Q: The target is the phage tail assembly protein from Eubacteriales: MEKEKKVMESVETDIKQEWLKIKLKTPVEYQGIQVESLDMSGMETLTGRDLNAIYDLYANMGGSGIIMQEATLLFAQLIASKVTGFPLELFYAMKAGDSVKLKNRVYRFFFLEG

The starting antibody Fv is: VH: EVQLVESGGGLVKPGGSLRLSCAASGFSFGGYKMHWVRQTPEKRLEWVATILPYGQEKYFPDSVKGRFTISRDNAKNSLYLQMNSLRAEDTAVYYCAREDYILDGKLIDGMDVWGQGTTVTVSS VL: DIVMTQTPLSLSVTPGQPASISCKSSQRLVGLLGYNFLNWYLQKPGQSPQLLIYYASNRFSGVPDRFSGSGSGTDFTLKISRVEAEDVGVYYCMQTFNVRYTFGGGTKVEIK

Here is the predicted structure of the unmutated complex.
């Protein structure tokens, strides 16, 4: 009973870690290194202060006043920059398919996990 | 209130080892890329190690690669530099530094917080 | 590695007069978005370095407006419009265009 519950909790954690780790179909070179995946697990540690800073930056970069900023590509890229330690330029260099994958994972985190 | 404090410096003979620590306070340490930067007696600054926010990747210049290891413990708000096979040219003041890309609603780039430094002397 | 060359090595400036520091890189530091990945740092006597300028021209929080950065590509300049006693120290440029970060050799600024 206790052992089986711990195994199930470990499996759920592993699935969540893998879900938050985005493998790029097309690796991106930045700063002379090849980036093959994005570890988005840091989204779990974002605070309200972090989000306020990102919302402010989104608006300052010309983000529209749309109601669901968290559904936009730009917002997802700002979140990714904060949690991965890569600057925005890396995410702008990603291929469109990988960029949409990133957007959808951030959207899922904010709208479907809450 | 945001603060980094290095420790673990000292005198060591060539070929010896030393472990530096950096204690962080006043911010969410786990969300930040961290660096070690050293300053030689000639006052030159040299980057010596980088670690990504969750330890995903680590980077080193050729001068220390294979001799130095960087690590972090986000639960303890601590950064470490393990220095092995030390040489006289490793003599320097060692700083830990936080790098940031988004601060107060602005897109920035740089090492915006530095510690006070800890001195490492490698001498016979 | 990207070589960063600072000139002059030192400046002695009458209080209230301007100062200018040059930093040249061995390759271009401009990214896809047009940002120049060039920082300026000041190390005051007895202190650790502090960030002054990022993206070649943007002042960091709390940096007085007498400091300005300019330039693009490979040629960058830090200017102090009116040097004050608190501006004494060593100024360093640094590039973040490559993961192997490199600093300029430093420029010592003194009051005469």
């Amino acid at each position: 009973m206790e052992k089986e519950k711990k195994v199930m909790e470990s499996v759920e954690t592993d699935i969540k870690q893998e879900w938050l780790k985005i493998k790029l179909k097309t690796p991106v070179e930045y700063q002379g290194i090849q980036v093959e995946s994005l570890d988005m697990s840091g989204m779990e540690t974002l605070t309200g202060r972090d989000l306020n800073a990102i919302y402010d930056l989104y608006a300052n970069m010309g983000g529209s006043g749309i109601i669901m900023q968290e559904a936009t590509l730009l917002f997802a890229q700002l979140i990714a920059s904060k949690v991965t330690g890569f600057p925005l330029e890396l995410f702008y260099a990603m291929k469109a398919g990988d960029s949409v994958k990133l957007k959808n994972r951030v959207y899922r985190f904010f709208f479907l996990e809450g | 209130e945001v603060q980094l404090v290095e420790s673990g410096g000292g005198l060591v003979k060539p070929g010896g080892s030393l472990r530096l620590s950096c204690a962080a306070s006043g911010f969410s340490f786990g969300g930040y890329k961290m660096h070690w930067v050293r300053q030689t007696p000639e006052k030159r600054l040299e980057w010596v190690a980088t670690i990504l926010p969750y330890g995903q990747e680590k980077y080193f210049p050729d001068s220390v690669k294979g001799r130095f290891t960087i690590s972090r413990d986000n639960a303890k708000n601590s950064l470490y530099l393990q220095m092995n096979s030390l040489r006289a040219e490793d003599t320097a003041v060692y700083y830990c530094a936080r790098e940031d890309y988004i601060l107060d609603g602005k897109l920035i780039d740089g090492m915006d917080v530095w510690g006070q430094g800890t001195t490492v002397t490698v001498s016979s | 590695d990207i070589v960063m060359t600072q000139t002059p090595l030192s400046l002695s400036v009458t209080p209230g007069q301007p100062a200018s520091i040059s930093c040249k890189s061995s390759q271009r530091l401009v990214g896809l978005l047009g940002y120049n990945f060039l920082n300026w740092y000041l190390q005051k006597p007895g202190q650790s370095p502090q960030l002054l300028i990022y993206y070649a021209s943007n002042r960091f929080s709390g940096v007085p407006d007498r400091f300005s950065g300019s330039g693009s590509g490979t040629d960058f300049t830090l200017k102090i419009s009116r040097v004050e006693a608190e501006d004494v120290g060593v100024y360093y440029c640094m590039q973040t265009f490559n993961v192997r970060y490199t600093f300029g050799g430093g420029t010592k600024v003194e009051i005469k």

A: All structures and binding outcomes here are computed predictions, not measurements.

Q: Numbering each chain sequentially, with H: and L: for the binder's heavy and light chains and no prefix for the target, does H:Y32F+L:L32V leave predicted affinity intact?

A: Yes, it is about the same, so the start remains the current lead. In CDR-H1, H:Phe32 grazes Lys82 as tyrosine does. In CDR-L1, L:Val32 keeps leucine's packing and backbone hydrogen bond with Glu89.

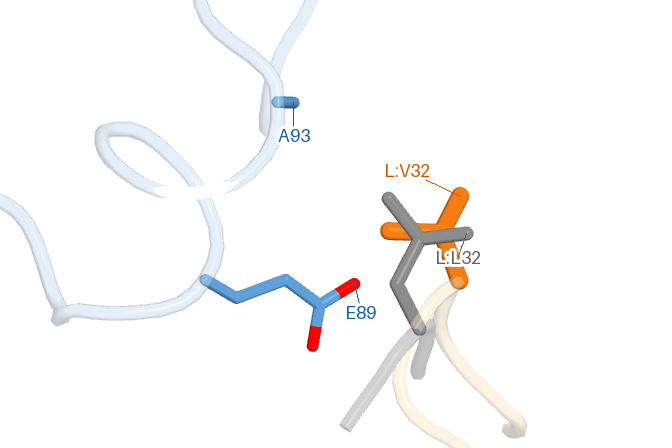
L:L32V near Glu89 and Ala93, with the old side chain gray, the new orange and target residues blue. Only one of the repeated predictions is pictured each time, with dashes for its possible hydrogen bonds; the discussion ignores those that don't recur across predictions.

Q: Is H:D104E+L:F97Y predicted to bind worse than the current lead?

A: No, it is equivalent, and is not kept. Neither acid at H:104 in CDR-H3 makes lasting contact, and either ring at L:97 in CDR-L3 only brushes Gln31.

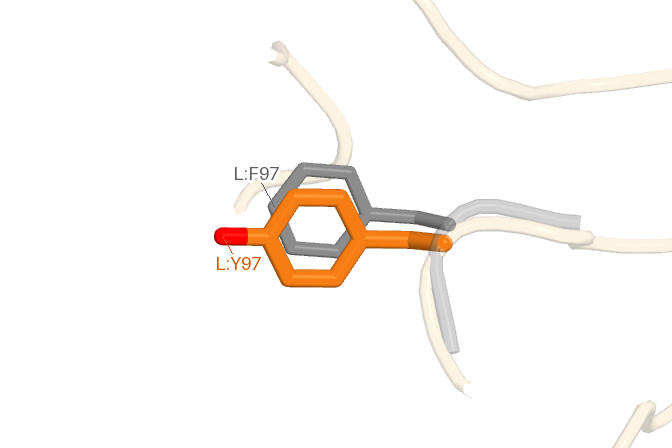
L:F97Y, with no target residue close enough to draw.

Q: Could H:G105V+L:F97H cost the binder some grip?

A: Yes, the modelled grip loosens greatly. The backbone of H:Gly105 in CDR-H3 hydrogen-bonds to Asn60, whereas the variant cannot be placed reliably. Branched valine may suit this loop poorly, but neither substitution is isolated.

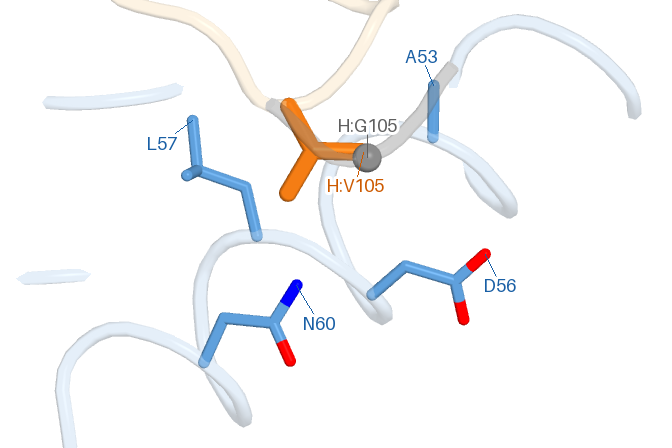
H:G105V overlaid on the earlier pose, near Ala53, Asp56, Leu57 and Asn60.

Q: Does H:Q56N+L:L32H preserve affinity?

A: Yes, predicted affinity holds, and the lead stays. The shorter H:Asn56 in CDR-H2 loses contact with Asp39, apparently at little cost, while L:His32 retains both Glu89 contacts.

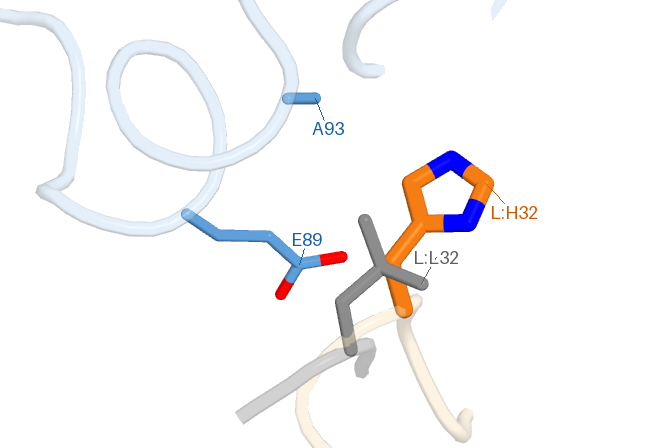
L:L32H beside Glu89 and Ala93.

Q: Is H:I102T+L:L32H a worse binder than the current lead?

A: Yes, it is predicted to be worse, with no dependable pose. H:Ile102 in CDR-H3 rests against Leu57 and Leu78. Since the previous trial tolerates L:His32, the likelier cause is the smaller, polar threonine facing those hydrophobic residues.

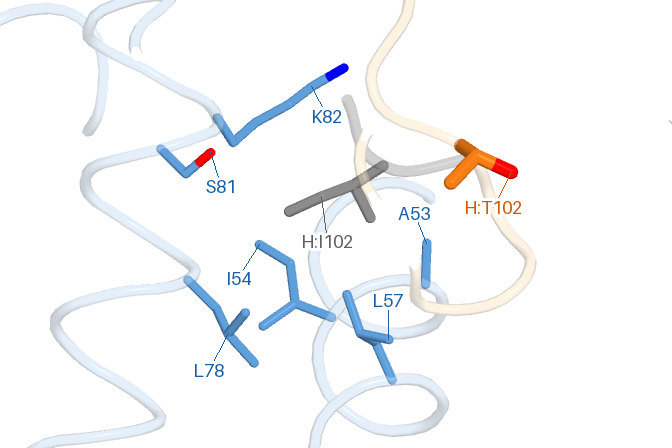
H:I102T overlaid on the earlier pose, near Leu57, Leu78 and Lys82.

Q: Could H:K33N+H:E57Y loosen the grip?

A: No, the predicted grip tightens greatly, making this the current lead. H:Asn33 in CDR-H1 keeps lysine's packing and hydrogen bond with the Gly85 backbone. In CDR-H2, H:Tyr57 replaces an unengaged glutamate, bonding to the Ser37 backbone and lying against Phe86. That pairing of hydroxyl and ring plausibly helps, though the substitutions come together and other contacts shift.

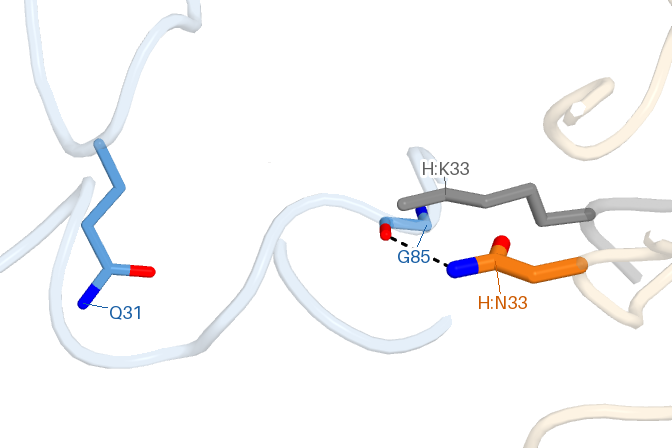
H:K33N near Gln31 and Gly85.

Q: Does affinity survive H:Y32Q+L:L32H?

A: No, computed affinity drops. H:Gln32 still skims Lys82. L:His32 keeps the Glu89 bond but loses the packing that leucine now makes with Tyr30, Tyr92 and Ala93, which may explain why histidine seems less acceptable on this lead.

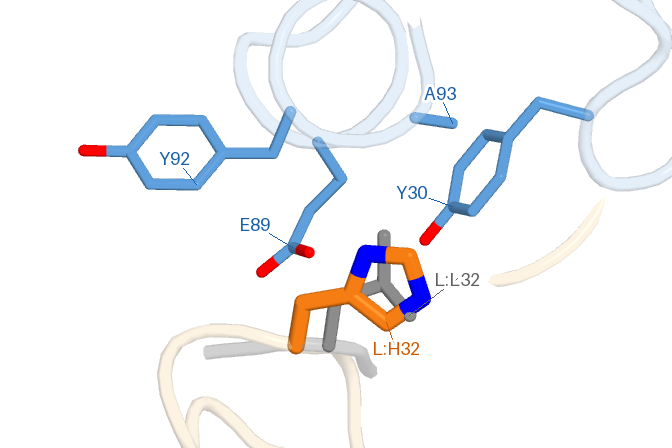
L:L32H among Tyr30, Glu89, Tyr92 and Ala93.

Q: Does H:L107F+L:L32Y bind worse than the current lead?

A: Yes, far worse in the prediction. Both leucines meet nonpolar surfaces, with H:Leu107 of CDR-H3 against Leu57 and Leu88. A larger ring might crowd its site, but without a trustworthy pose the cause stays open.

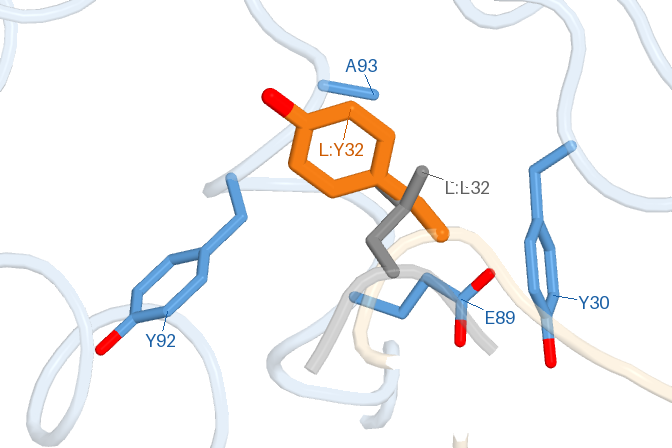
L:L32Y with Tyr30, Glu89, Tyr92 and Ala93.

Q: Could H:G31K+H:E99S weaken the hold on the target?

A: No, the modelled hold tightens, and both substitutions join the current lead. Where glycine in CDR-H1 only grazes Lys82, H:Lys31 lies against Thr45, bonds to its backbone and forms a salt bridge with Asp50. That charge pairing probably helps. Neither residue at H:99 makes steady contact, but serine could act indirectly within CDR-H3, where H:Ile102 gains a backbone bond to Lys82 and H:Gly105 loses its bond to Asn60.

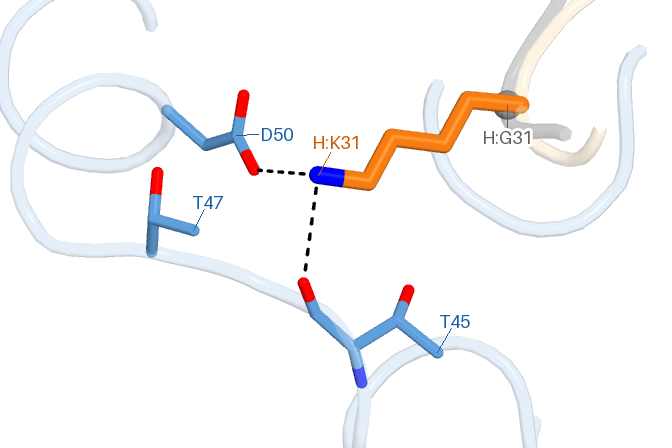
H:G31K near Thr45, Thr47 and Asp50.

Q: Does L:L32R+L:L33F leave affinity intact?

A: No, predicted affinity falls sharply. L:Arg32 retains only Tyr30. L:Phe33 still meets Glu89 and Tyr92, but both positions lose their backbone bonds to Glu89, suggesting that the loop no longer sits properly.

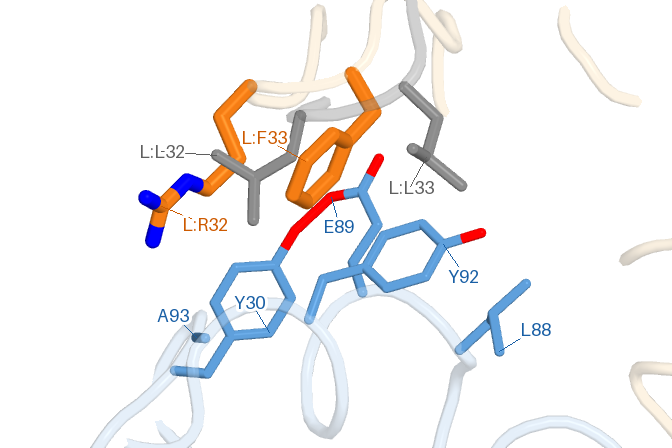
L:L32R+L:L33F near Tyr30, Glu89 and Tyr92.

Q: Is H:I102T+L:N98Y worse at binding than the current lead?

A: Yes, it is computed to be worse. H:Thr102 keeps Leu57 but loses Leu78 and the Lys82 bond. L:Tyr98 in CDR-L3 makes fuller contact with Gln31 and Gly32, apparently too little to compensate.

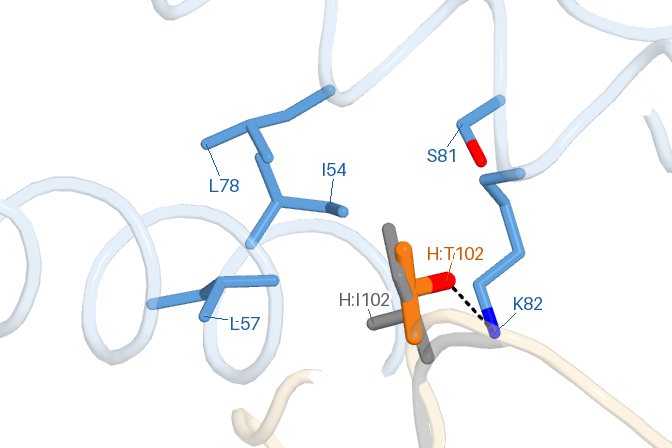
H:I102T beside Leu57, Leu78 and Lys82.

Q: Could H:Y54S+L:F97N cost some grip?

A: No, the predicted grip tightens, and this becomes the current lead. H:Ser54 in CDR-H2 gives up tyrosine's Gly42 packing and Thr45 bond, and merely brushes Asp39. L:Asn97 trades packing against Gln31 for a hydrogen bond. Pairing the two amides may help, but the contacts do not fully explain the gain.

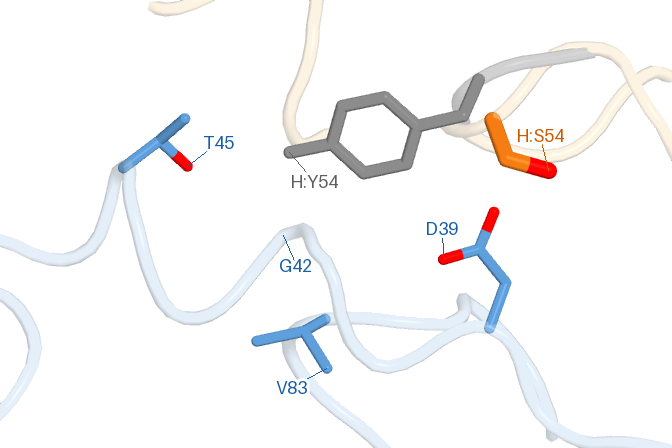
H:Y54S near Asp39, Gly42, Thr45 and Val83.

Q: Does H:D100E+L:L33M keep affinity intact?

A: Yes, expected affinity is similar, and the lead stays. Either acid at H:100 in CDR-H3 forms a salt bridge with Lys82. Flexible, nonpolar L:Met33 preserves leucine's contacts and adds Leu88.

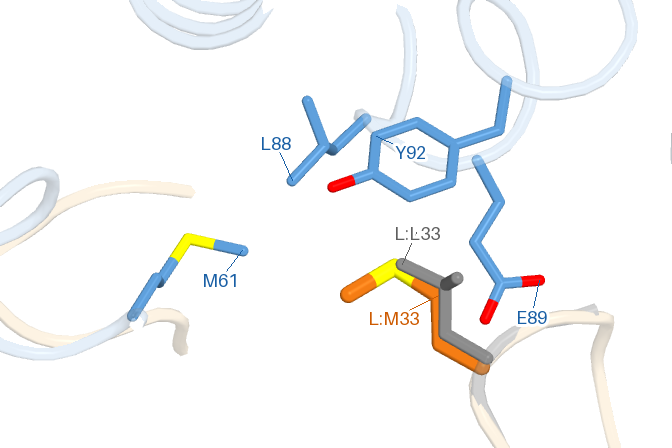
L:L33M near Met61, Leu88, Glu89 and Tyr92.

Q: Is H:G105K+L:L32Y a poorer binder than the current lead?

A: No, it is predicted to be equivalent, and is not carried forward. H:Lys105 turns glancing contacts into packing with Ala53 and a salt bridge with Asp56. L:Tyr32 keeps the Glu89 bond but loses the Tyr30 bond and Tyr92 packing, so gains and losses may cancel. Glycine is evidently not essential at H:105, and suspicion for the H:L107F+L:L32Y result shifts toward phenylalanine, though the lead differs.

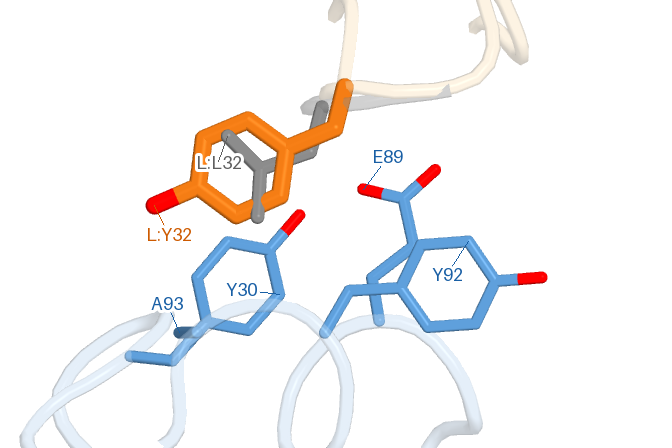
L:L32Y beside Tyr30, Glu89, Tyr92 and Ala93.

Q: Could H:I102L+H:L107D loosen the grip?

A: Yes, the modelled grip loosens. H:Leu102 keeps isoleucine's partners and adds Ser81, while H:Asp107 loses Met61 and Leu88 and scarcely reaches Leu57. A charge facing this hydrophobic patch is the likelier culprit.

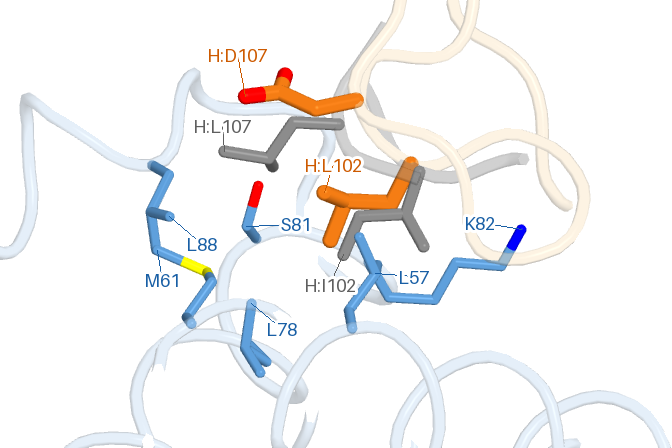
H:I102L+H:L107D near Leu57, Met61, Leu78 and Leu88.

Q: Which design comes out best overall?

A: The one carrying H:G31K+H:K33N+H:Y54S+H:E57Y+H:E99S+L:F97N, predicted to bind far better than the start: VH: EVQLVESGGGLVKPGGSLRLSCAASGFSFGKYNMHWVRQTPEKRLEWVATILPSGQYKYFPDSVKGRFTISRDNAKNSLYLQMNSLRAEDTAVYYCARSDYILDGKLIDGMDVWGQGTTVTVSS VL: DIVMTQTPLSLSVTPGQPASISCKSSQRLVGLLGYNFLNWYLQKPGQSPQLLIYYASNRFSGVPDRFSGSGSGTDFTLKISRVEAEDVGVYYCMQTNNVRYTFGGGTKVEIK

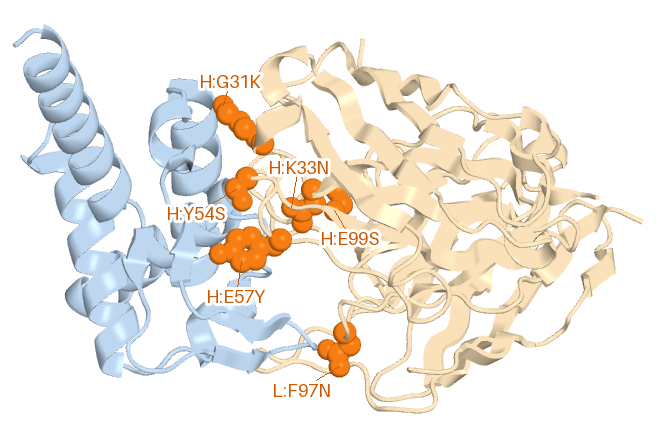
The final complex, with the target pale blue, the binder pale orange and side chains that differ from the start as orange spheres.

Q: What does this target want from a binder?

A: The predictions favor aliphatic side chains at H:102 and H:107 against the helical surface around Leu57, and leucines at L:32 and L:33, whose backbones bond to Glu89; methionine also serves at L:33. H:Asn33, H:Pro53, H:Tyr57 and H:Tyr101 cover the loop around Gly85 and Phe86.

They also favor matched polar partners: lysine at H:31 for Asp50, an acid at H:100 for Lys82, and asparagine at L:97 for Gln31. They disfavor threonine at H:102, valine at H:105, aspartate or phenylalanine at H:107, and L:Arg32 combined with L:Phe33. Because every trial pairs substitutions, these individual preferences remain inferences.